Researcher: The target is an AraC family transcriptional regulator from the FCB group, possibly just one domain of it: MSSLHELVETFRQDLPSPDPAWPPMVQETVAYLHHHLFDPDFSVATLRDTLRLHDHNVSSVFAACLGSGIRAYVNRRRVEAAQMLLRQTTASITEVALAVGYANVSTFTQAFRRATGLTPTTYRQAQKK

The starting antibody Fv, with its heavy chain (HC) and light chain (LC) each numbered sequentially, is: VH: QVQLQESGAELVRPGASVKLSCKASGYTFTDYDMNWVKQRPGQGLEWIGNIDPDDGYTNYNQKFKDKATLTVDKSSNTAYIQLSSPTSEDSAVYYCTRWDSEDRYWGQGTTLTVSA VL: DIQLTQSPALMSASPGEKVTMTCSASSSVNLFYWYQQKPRSSPKPWIYLASNLASGVPARFSGSGSGTSYSLTISSMEAEDAATYYCQQLSNSSVTFGGGTKLELK

Structure prediction before any mutation:
């Protein structure tokens, strides 16, 4: 069985490339997000600093292209990776949370329940059927 | 169903600061910017600015930078616009509006009247 | 700021006529929208991303254009289409609206 690190790296690498029809700023933002997806200290403020997007309407333009804000996008992708790990491994809920970039299980469980309607434990149990 | 419920009509004297509110429901408040738009009677639409409710980051139309202050209260899912030193030029309908890729949700508008 | 200029400012059409109004941008834009507004109502989303009809918009409406030149077309005017139409762009530097085209029933 591949390590959690190998599985999340493969997930990250398999994410779709930015749509070339999007504004260049959105394409660059998505590329940054995919590279930093699992960083536990990710913040939109750091993204703005790194990409020099101060005085830019980045969150609104991003939402117009992607359907939601930047933090919501990151949480959605992290939960998708967590669903994959819950299906493919027996790793603990804590190990899964850390692997997908959450600093603690409580934050992960809240994000996971918001996205899926289930706790991570219940989700894994439902997949065995 | 997304709803944006704005505060009621306001009548103020020139110079009396005013704060208008927009309460959001039916979606995750921190997932989308909140935009504010001004429309004077019989005139077109002007974008004032927006705020990211997650971290409070704002973008302003330069025209409104010294007039408007945008804030949020995440605990009540409410966005605010505060107008400093109102004049008759500030008499307008103020809309809050939230946008995604396909949908544009608008509040009902708040009429502000600035009269002597 | 990207300026949006709508033409004409005012127009009339009889039921059944084809209606075309335009919006030109001072520089190229990517994210472009149209709204319909009737008196004492908030603007209603009408066309998103230049050519896609918002939910509930009749099929007689269409949008086209790219870059600096955009248009809204009604293939056959109906009385309920009398309204003011606004174009809007969304960019990383600004959000701007056109001045509006008021469409009246003749």
């Amino acid at each position: 069985m591949s390590s959690l690190h190998e599985l999340v790296e493969t997930f990250r690498q398999d994410l779709p490339s930015p749509d070339p029809a999007w504004p260049p700023m959105v394409q660059e933002t998505v590329a940054y997000l995919h590279h930093h997806l699992f960083d536990p200290d990710f913040s939109v403020a750091t993204l703005r600093d790194t990409l020099r997007l101060h005085d830019h309407n980045v969150s609104s333009v991003f939402a117009a292209c992607l359907g939601s804000g930047i933090r919501a996008y990151v949480n959605r992708r992290r939960v998708e990776a967590a669903q994959m790990l819950l299906r493919q491994t027996t790793a603990s809920i804590t190990e899964v949370a850390l692997a997908v970039g959450y600093a603690n299980v409580s934050t992960f469980t809240q994000a996971f329940r918001r996205a899926t309607g289930l706790t991570p434990t219940t989700y894994r149990q439902a997949q065995k059927k | 169903q997304v709803q944006l419920q704005e505060s009621g009509a306001e009548l103020v004297r020139p110079g009396a600061s005013v704060k208008l509110s927009c309460k959001a429901s039916g979606y995750t408040f921190t997932d989308y910017d909140m935009n504010w738009v001004k429309q004077r009677p019989g005139q077109g639409l002007e974008w004032i600015g927006n705020i990211d409710p997650d971290d409070g980051y704002t973008n302003y139309n330069q025209k409104f930078k010294d007039k408007a202050t945008l804030t949020v209260d995440k605990s009540s899912n409410t966005a605010y616009i505060q107008l400093s030193s109102p004049t008759s030029e500030d008499s307008a309908v103020y809309y809050c509006t939230r946008w995604d890729s396909e949908d544009r949700y608008w509040g009902q508008g708040t009429t502000l009247t600035v009269s002597a | 700021d990207i300026q949006l200029t709508q033409s004409p400012a005012l127009m009339s059409a009889s039921p059944g006529e084809k209606v075309t109004m335009t919006c030109s941008a001072s520089s190229s834009v990517n994210l472009f929208y149209w709204y319909q507004q009737k008196p004492r109502s908030s603007p209603k989303p009408w066309i998103y991303l230049a050519s896609n009809l918002a939910s509930g918009v009749p099929a007689r409406f269409s949008g086209s254009g790219s870059g600096t030149s955009y248009s809204l077309t009604i293939s056959s005017m109906e009385a309920e289409d009398a309204a003011t139409y606004y174009c809007q762009q969304l960019s990383n530097s600004s959000v701007t609206f056109g001045g509006g085209t008021k469409l009246e029933l003749k």

Modeller: Every structure and effect described here is a computed prediction, not a measurement.

Researcher: The first candidate is LC S93→R in CDR-L3, where the serine makes no lasting contact with the target. Is it predicted to enhance binding?

Modeller: No, predicted binding is essentially unaltered, so the starting design remains the incumbent. The arginine reaches H56 in a target loop, lying against it and forming a hydrogen bond. Why that brings no gain is unclear.

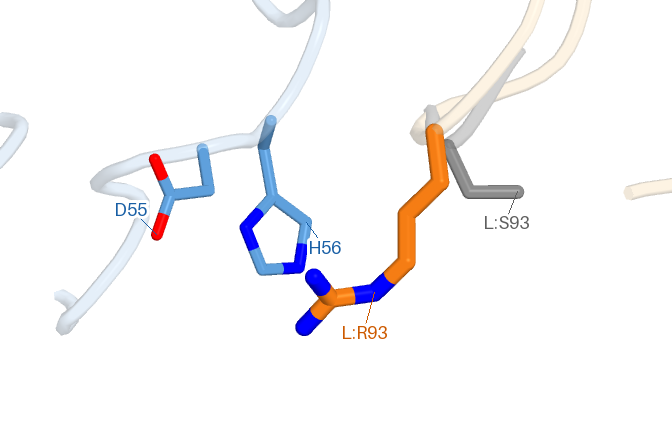
LC S93→R near target D55 and H56, with the old side chain gray, the new one orange and target residues blue. In every panel, a dashed line is a polar contact in that particular model; only those that persist from model to model count as bonds in the text.

Researcher: Next door, LC N92 rests against target M25 and H56 and shares a backbone hydrogen bond with target N57. Would you expect LC N92→D to loosen the hold?

Modeller: No, the modelled hold is about the same, and the incumbent stays. Aspartate keeps all those contacts, probably because it is nearly the same shape as asparagine and the hydrogen bond needs only the main chain.

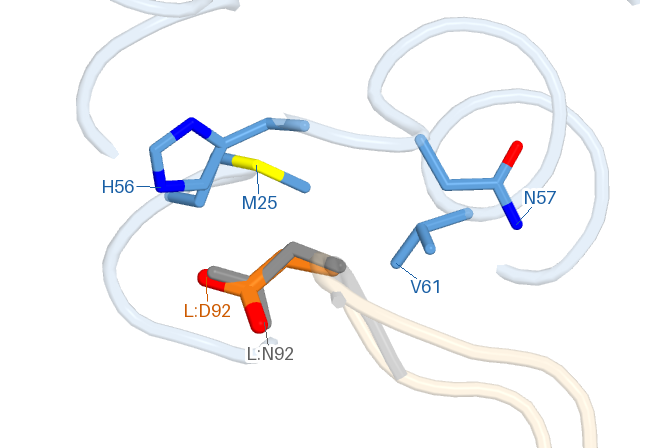
LC N92→D with target M25, H56, N57 and V61.

Researcher: Suppose LC N92→D comes with LC S94→T, where the serine only grazes target N57. Is that a stronger binder in the model?

Modeller: No, it is predicted to bind about as well, and neither edit is kept. LC D92 behaves as before, and the threonine still only grazes target N57, so its extra methyl seems to find little to do. HC D52 loses a hydrogen bond to target S59 without evident cost.

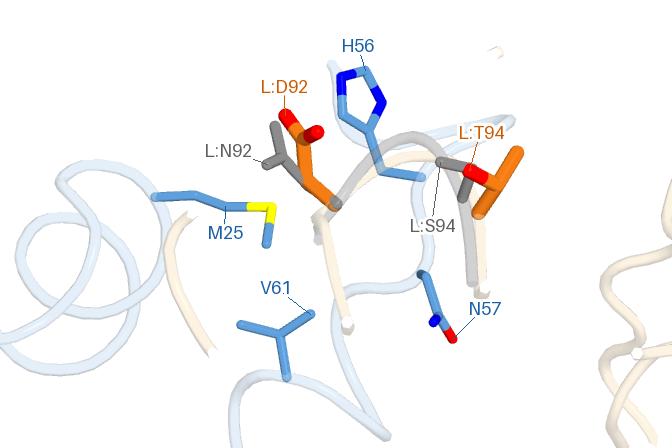
LC N92→D and LC S94→T with target M25, H56, N57 and V61.

Researcher: Now HC D54→G in CDR-H2 with HC S101→K in CDR-H3. The aspartate skims target R71, while the serine lies against target A64 and bonds backbone to backbone with target A63. Does the pair enhance predicted binding?

Modeller: Yes, it enhances predicted binding and becomes the incumbent. The lysine keeps the serine's contacts, and the glycine hardly meets the target. The differences lie around them: HC D52 and D55, already paired with target R48, both gain salt bridges to target R71. HC D52 gives up its bond to target S59, and HC Y32 settles against target A63. Glycine may give the neighbouring acids room to reach the second arginine, but the edits come together, so neither can take the credit alone.

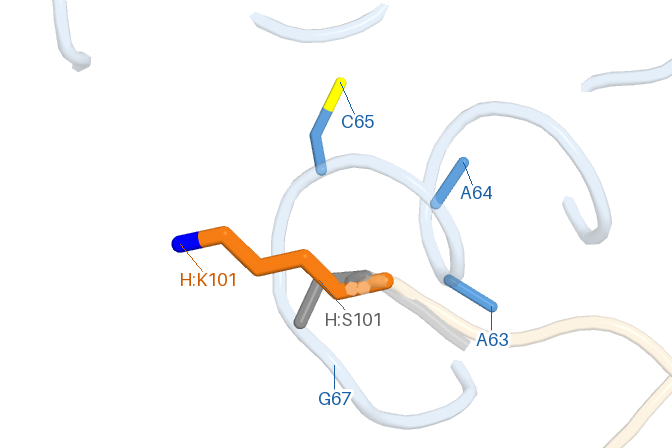
HC S101→K with target A63, A64, C65 and G67.

Researcher: Take HC D55→N with HC K101→Q. That aspartate bridges both target arginines, and the lysine sits at target A63 and A64. Would you expect a looser hold?

Modeller: Yes, the predicted hold is far looser, and both edits are dropped. The model finds no reliable placement for the binder, so there are no new contacts to read. Neutral asparagine cannot form salt bridges, which is a plausible cause, but losing the lysine may matter too.

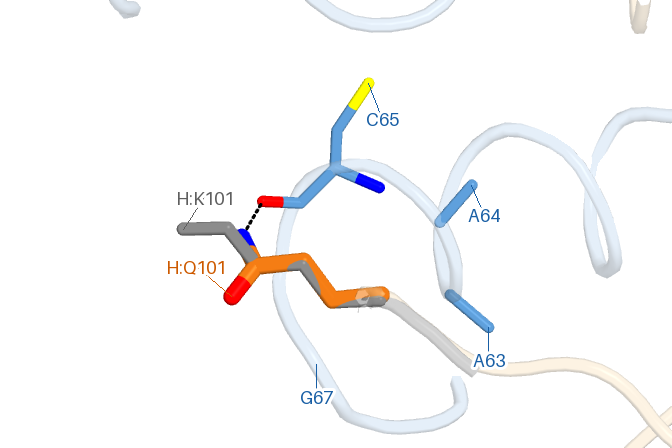
HC K101→Q with target A63, A64, C65 and G67.

Researcher: LC N30 in CDR-L1 touches target P23, and LC L90 in CDR-L3 sits on target S60 and V61. Do LC N30→E and LC L90→F make a stronger predicted binder?

Modeller: No, it is predicted to be weaker, so the incumbent stands. Glutamate still touches the proline, and phenylalanine keeps the leucine's partners while adding target A64. The contacts don't explain the loss. The ring might fit this helix less comfortably, or the new charge might be unwelcome beside a nonpolar residue.

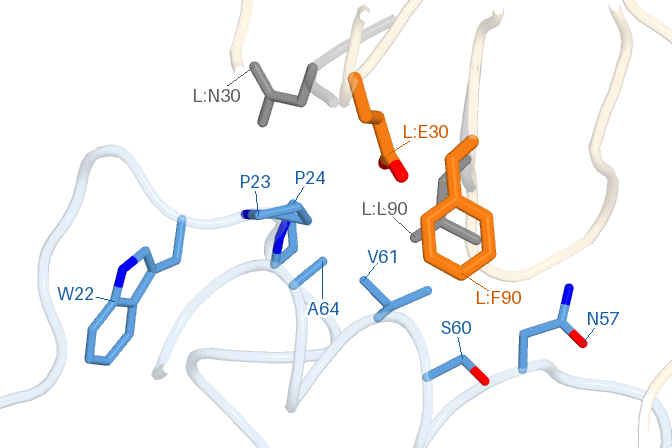
LC L90→F and LC N30→E with target W22, P23, P24, N57, S60, V61 and A64.

Researcher: HC Y32 in CDR-H1 contacts target A63 and S68 and hydrogen-bonds to the backbone of target G67. HC G54 just brushes target R71. Are HC Y32→F and HC G54→I expected to enhance binding?

Modeller: No, they reduce predicted binding and are set aside. Phenylalanine lies against all three of the tyrosine's partners but has no hydroxyl for the hydrogen bond. Isoleucine leans on target R71, and HC D52 and D55 both lose their bridges to it, although HC D52 regains target S59. Either polar loss could account for the decline.

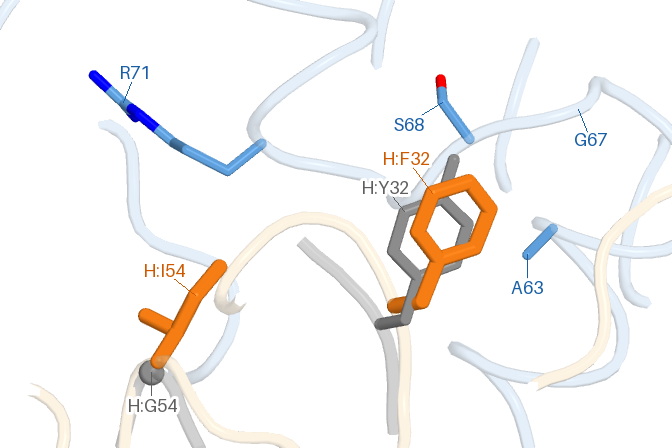
HC Y32→F and HC G54→I with target A63, G67, S68 and R71.

Researcher: LC Y33 in CDR-L1 has only a glancing contact with target A64. Would you expect LC Y33→R to loosen the hold?

Modeller: Yes, it loosens in the prediction, and the tyrosine stays. Arginine makes the same marginal contact, but HC Y32 comes away from target A63 and HC K101 from target A64. The tyrosine may therefore support nearby heavy-chain loops, a job a flexible, charged side chain does less well.

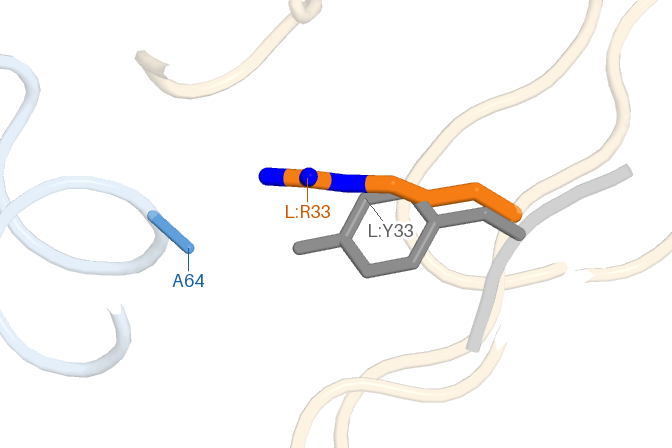
LC Y33→R beside target A64.

Researcher: What about HC K101→R alone, where the lysine has its backbone bond to target A63 and its contact with target A64? Is that predicted to be stronger?

Modeller: No, it is expected to bind about as well, so the lysine stays. Arginine preserves both interactions. Elsewhere HC Y57 picks up target H54, while HC Y32 lets go of target A63. Either long, basic side chain appears to serve here.

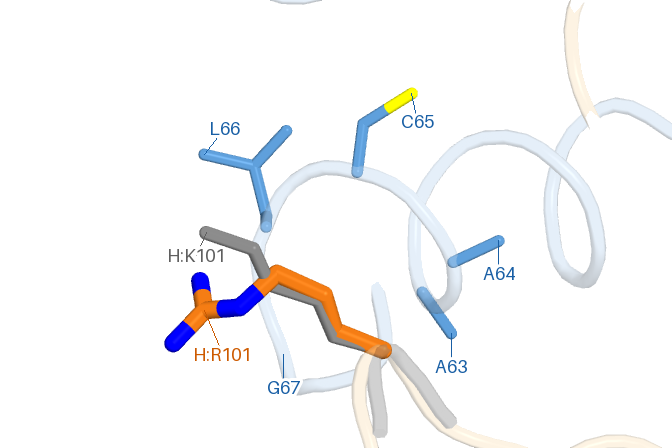
HC K101→R with target A63, A64, C65, L66 and G67.

Researcher: Consider HC G54→D, restoring the aspartate at the fringe of target R71, with HC K101→G, removing the side chain at target A64. Does this enhance modelled binding?

Modeller: No, it reduces modelled binding sharply and is not kept. The aspartate now presses on target R71 and forms a salt bridge, but HC D55 loses its own, so one bridge merely replaces another. Glycine retains the backbone bond to target A63 but loses the contact with target A64. That gap and a floppier CDR-H3 could both contribute.

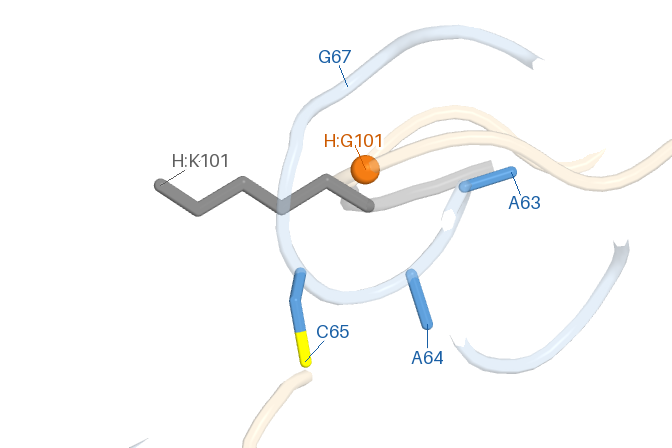
HC K101→G with target A63, A64, C65 and G67.

Researcher: Now HC K101→S with LC L90→F. The lysine meets the target helix at A63 and A64, and the leucine meets it at S60 and V61. Would you expect the hold to loosen?

Modeller: Yes, it loosens greatly in the model, and the incumbent is unchanged. Serine keeps the lysine's contacts, but phenylalanine leaves target S60 and V61 for A64, and LC S91 loses its backbone bond to target N57. The ring may be displacing CDR-L3. This drop is larger than with the earlier phenylalanine pair, hinting that the lysine matters too, though the comparison doesn't isolate it.

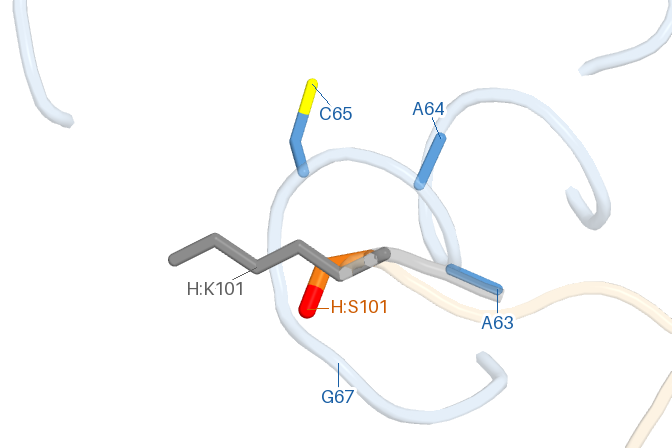
HC K101→S with target A63, A64, C65 and G67.

Researcher: HC D33 in CDR-H1 lies against target S59 and S60, hydrogen-bonding to both the side chain and backbone of S60. HC Y57 in CDR-H2 rests on target R48 and bonds to the backbone of target D55. Do HC D33→L and HC Y57→K give a stronger predicted binder?

Modeller: No, a far weaker one is predicted, and both are discarded. No dependable bound arrangement emerges. Leucine cannot make the aspartate's hydrogen bonds, and lysine would put a positive charge near target R48, so either edit could be responsible.

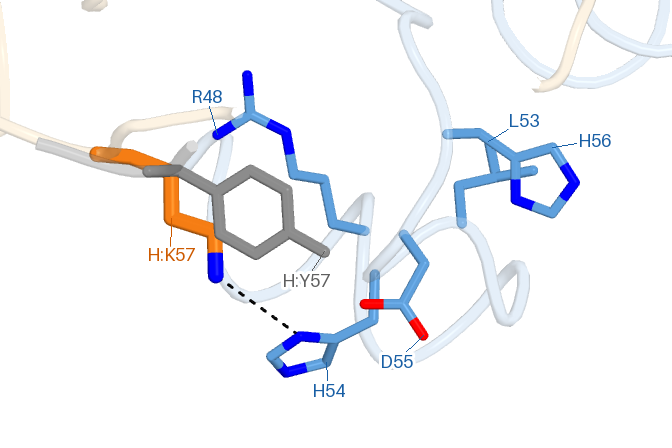
HC Y57→K with target R48, L53, H54, D55 and H56.

Researcher: HC D52 bridges target R48 and R71, while HC G54 scarcely reaches R71. Are HC D52→Q and HC G54→E predicted to enhance binding?

Modeller: No, they reduce predicted binding, and the incumbent holds. Glutamine trades the salt bridges for hydrogen bonds to target R48 and S59. Glutamate bridges target R71, but HC D55 loses that partner, and HC Y32 slips off target A63. Moving the acid along the loop seems a poor substitute for having HC D52 and D55 each engage both arginines.

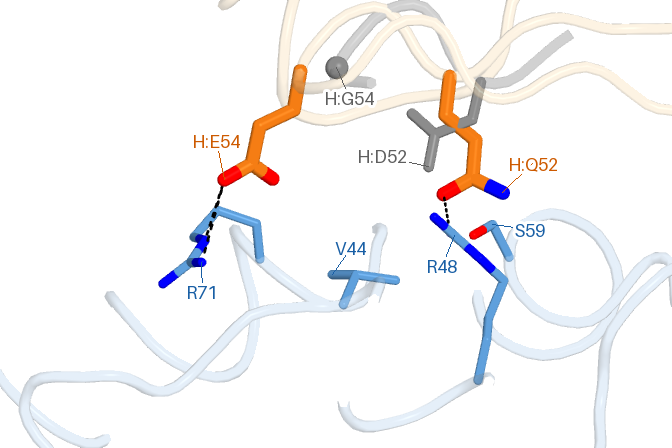
HC D52→Q and HC G54→E with target V44, R48, S59 and R71.

Researcher: Take HC Y57→H alone, replacing the ring that rests on target R48 and bonds to the backbone of target D55. Would you expect a looser hold?

Modeller: No, the predicted hold tightens, and this becomes the incumbent. Histidine stays on target R48, adds contact with target H54 and hydrogen-bonds to the H54 backbone instead. The shorter polar ring probably fits better between the helix and this loop. As the only edit, it accounts for the gain.

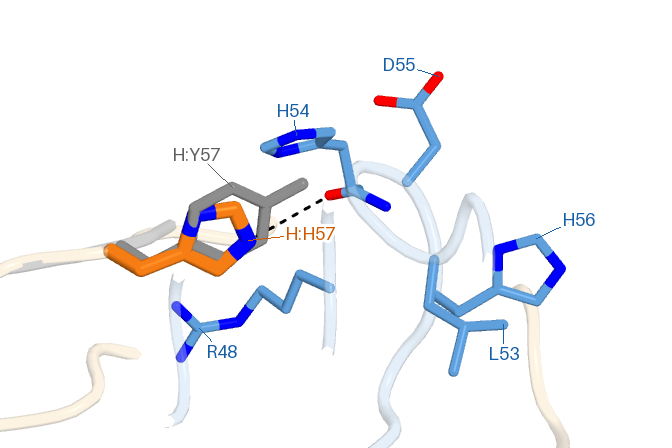
HC Y57→H with target R48, L53, H54, D55 and H56.

Researcher: Next are HC D55→W, at the aspartate bridging both target arginines, and LC L31→M, at a CDR-L1 leucine touching target P23, V61 and C65. Is this stronger in the model?

Modeller: No, predicted binding is much weaker, so neither carries forward. Tryptophan lies on target A45 and R48 without salt bridges, and methionine shifts to target A64 and C65. New hydrogen bonds join HC H57 to target R48 and HC N59 to target N57, but those from HC D31, Y32 and N50 to target G69, G67 and S60 disappear. The whole interface seems to shift, perhaps for want of the acidic anchor, though the methionine may share the blame.

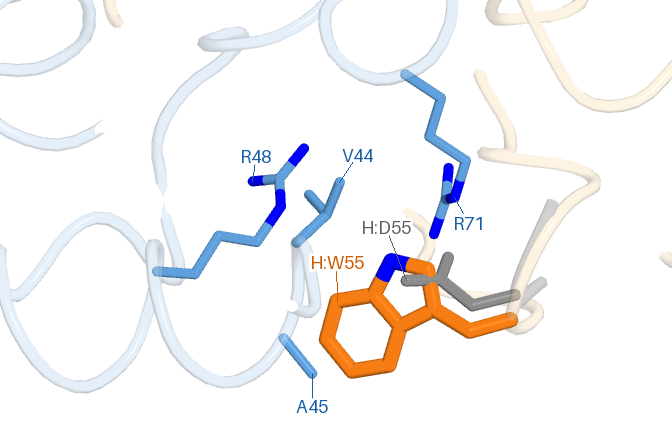
HC D55→W with target V44, A45, R48 and R71.

Researcher: HC D100 in CDR-H3 lies against target G67, and LC S93 now skims target D55 and N57. Does HC D100→N with LC S93→R enhance predicted binding?

Modeller: Yes, it enhances predicted binding, and the pair forms the new incumbent. The arginine rests on target H56 and now makes a salt bridge with target D55. The asparagine only brushes target A63, A64 and G67. HC D31 loses its backbone bond to target G69, and LC L31 leaves target P23. The new charge pair is a plausible benefit, but the arginine alone made no difference in the starting design, so the asparagine or the intervening edits may be needed.

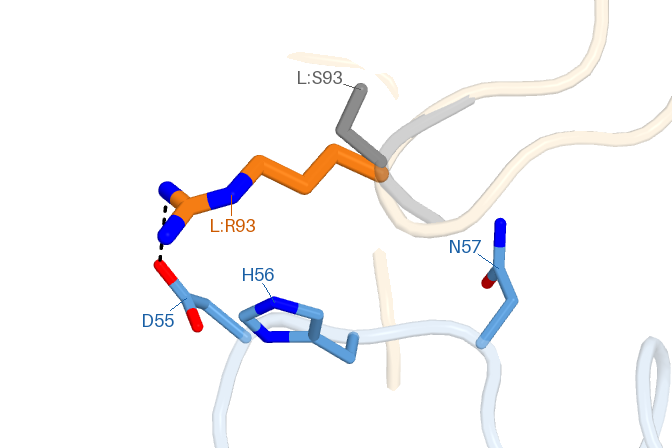
LC S93→R with target D55, H56 and N57.

Researcher: LC L31 still sits on target V61 and C65, and LC S91 in CDR-L3 has a backbone hydrogen bond to target N57. Would you expect LC L31→W with LC S91→K to loosen the hold?

Modeller: Yes, the modelled hold is much looser, and both are rejected. Tryptophan spreads over target P23, V61, A64 and C65, while lysine loses the hydrogen bond and only skirts target N57 and V61. HC N59 gains a bond to target N57 and LC R93 lies closer against target D55, without making up the loss. Two larger side chains may crowd the light chain's fit.

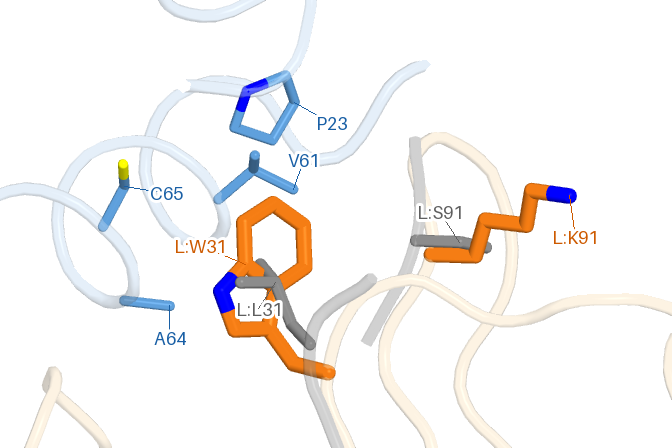
LC L31→W and LC S91→K with target P23, V61, A64 and C65.

Researcher: Which design comes out best overall?

Modeller: The incumbent carrying HC D54→G, HC Y57→H, HC D100→N, HC S101→K and LC S93→R. It is predicted to bind far better than the start, with a confidently modelled interface: VH: QVQLQESGAELVRPGASVKLSCKASGYTFTDYDMNWVKQRPGQGLEWIGNIDPGDGHTNYNQKFKDKATLTVDKSSNTAYIQLSSPTSEDSAVYYCTRWNKEDRYWGQGTTLTVSA VL: DIQLTQSPALMSASPGEKVTMTCSASSSVNLFYWYQQKPRSSPKPWIYLASNLASGVPARFSGSGSGTSYSLTISSMEAEDAATYYCQQLSNRSVTFGGGTKLELK

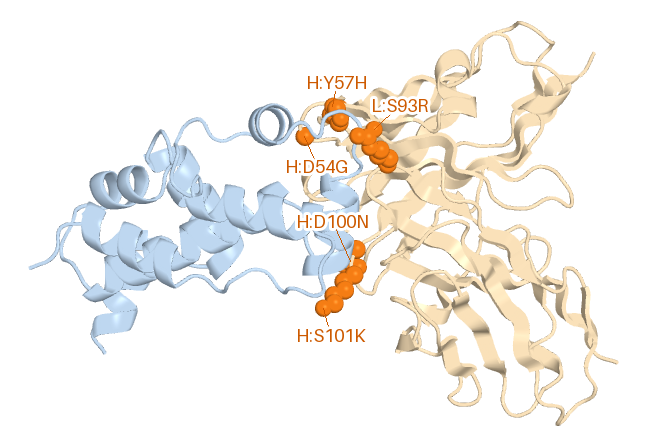
The whole final complex, with the target pale blue, the binder pale orange and side chains that differ from the start as orange spheres.

Researcher: What does this target want from a binder?

Modeller: The predictions favor acids at HC 52 and 55 facing target R48 and R71, with glycine at HC 54 leaving them room. They favor histidine at HC 57 against target R48 and H54, and lysine or arginine at HC 101 beside target A63 and A64. Arginine at LC 93 suits target D55 when accompanied by HC N100.

The favored design also keeps hydrogen bonds from HC D33 to target S60, from HC Y32 to target G67, and from HC N50, LC S91 and LC N92 to target N57. Leucines at LC 31 and 90 cover the helix around target V61, and tyrosine at LC 33 appears to give indirect support.

The predictions discourage neutralizing the CDR-H2 acid pair, shrinking HC 101, putting arginine at LC 33, or placing large rings at LC 31 and 90. Most of those warnings rest on paired edits, so the individual culprits are uncertain. Overall, well-placed charges and hydrogen bonds fare better here than added bulk.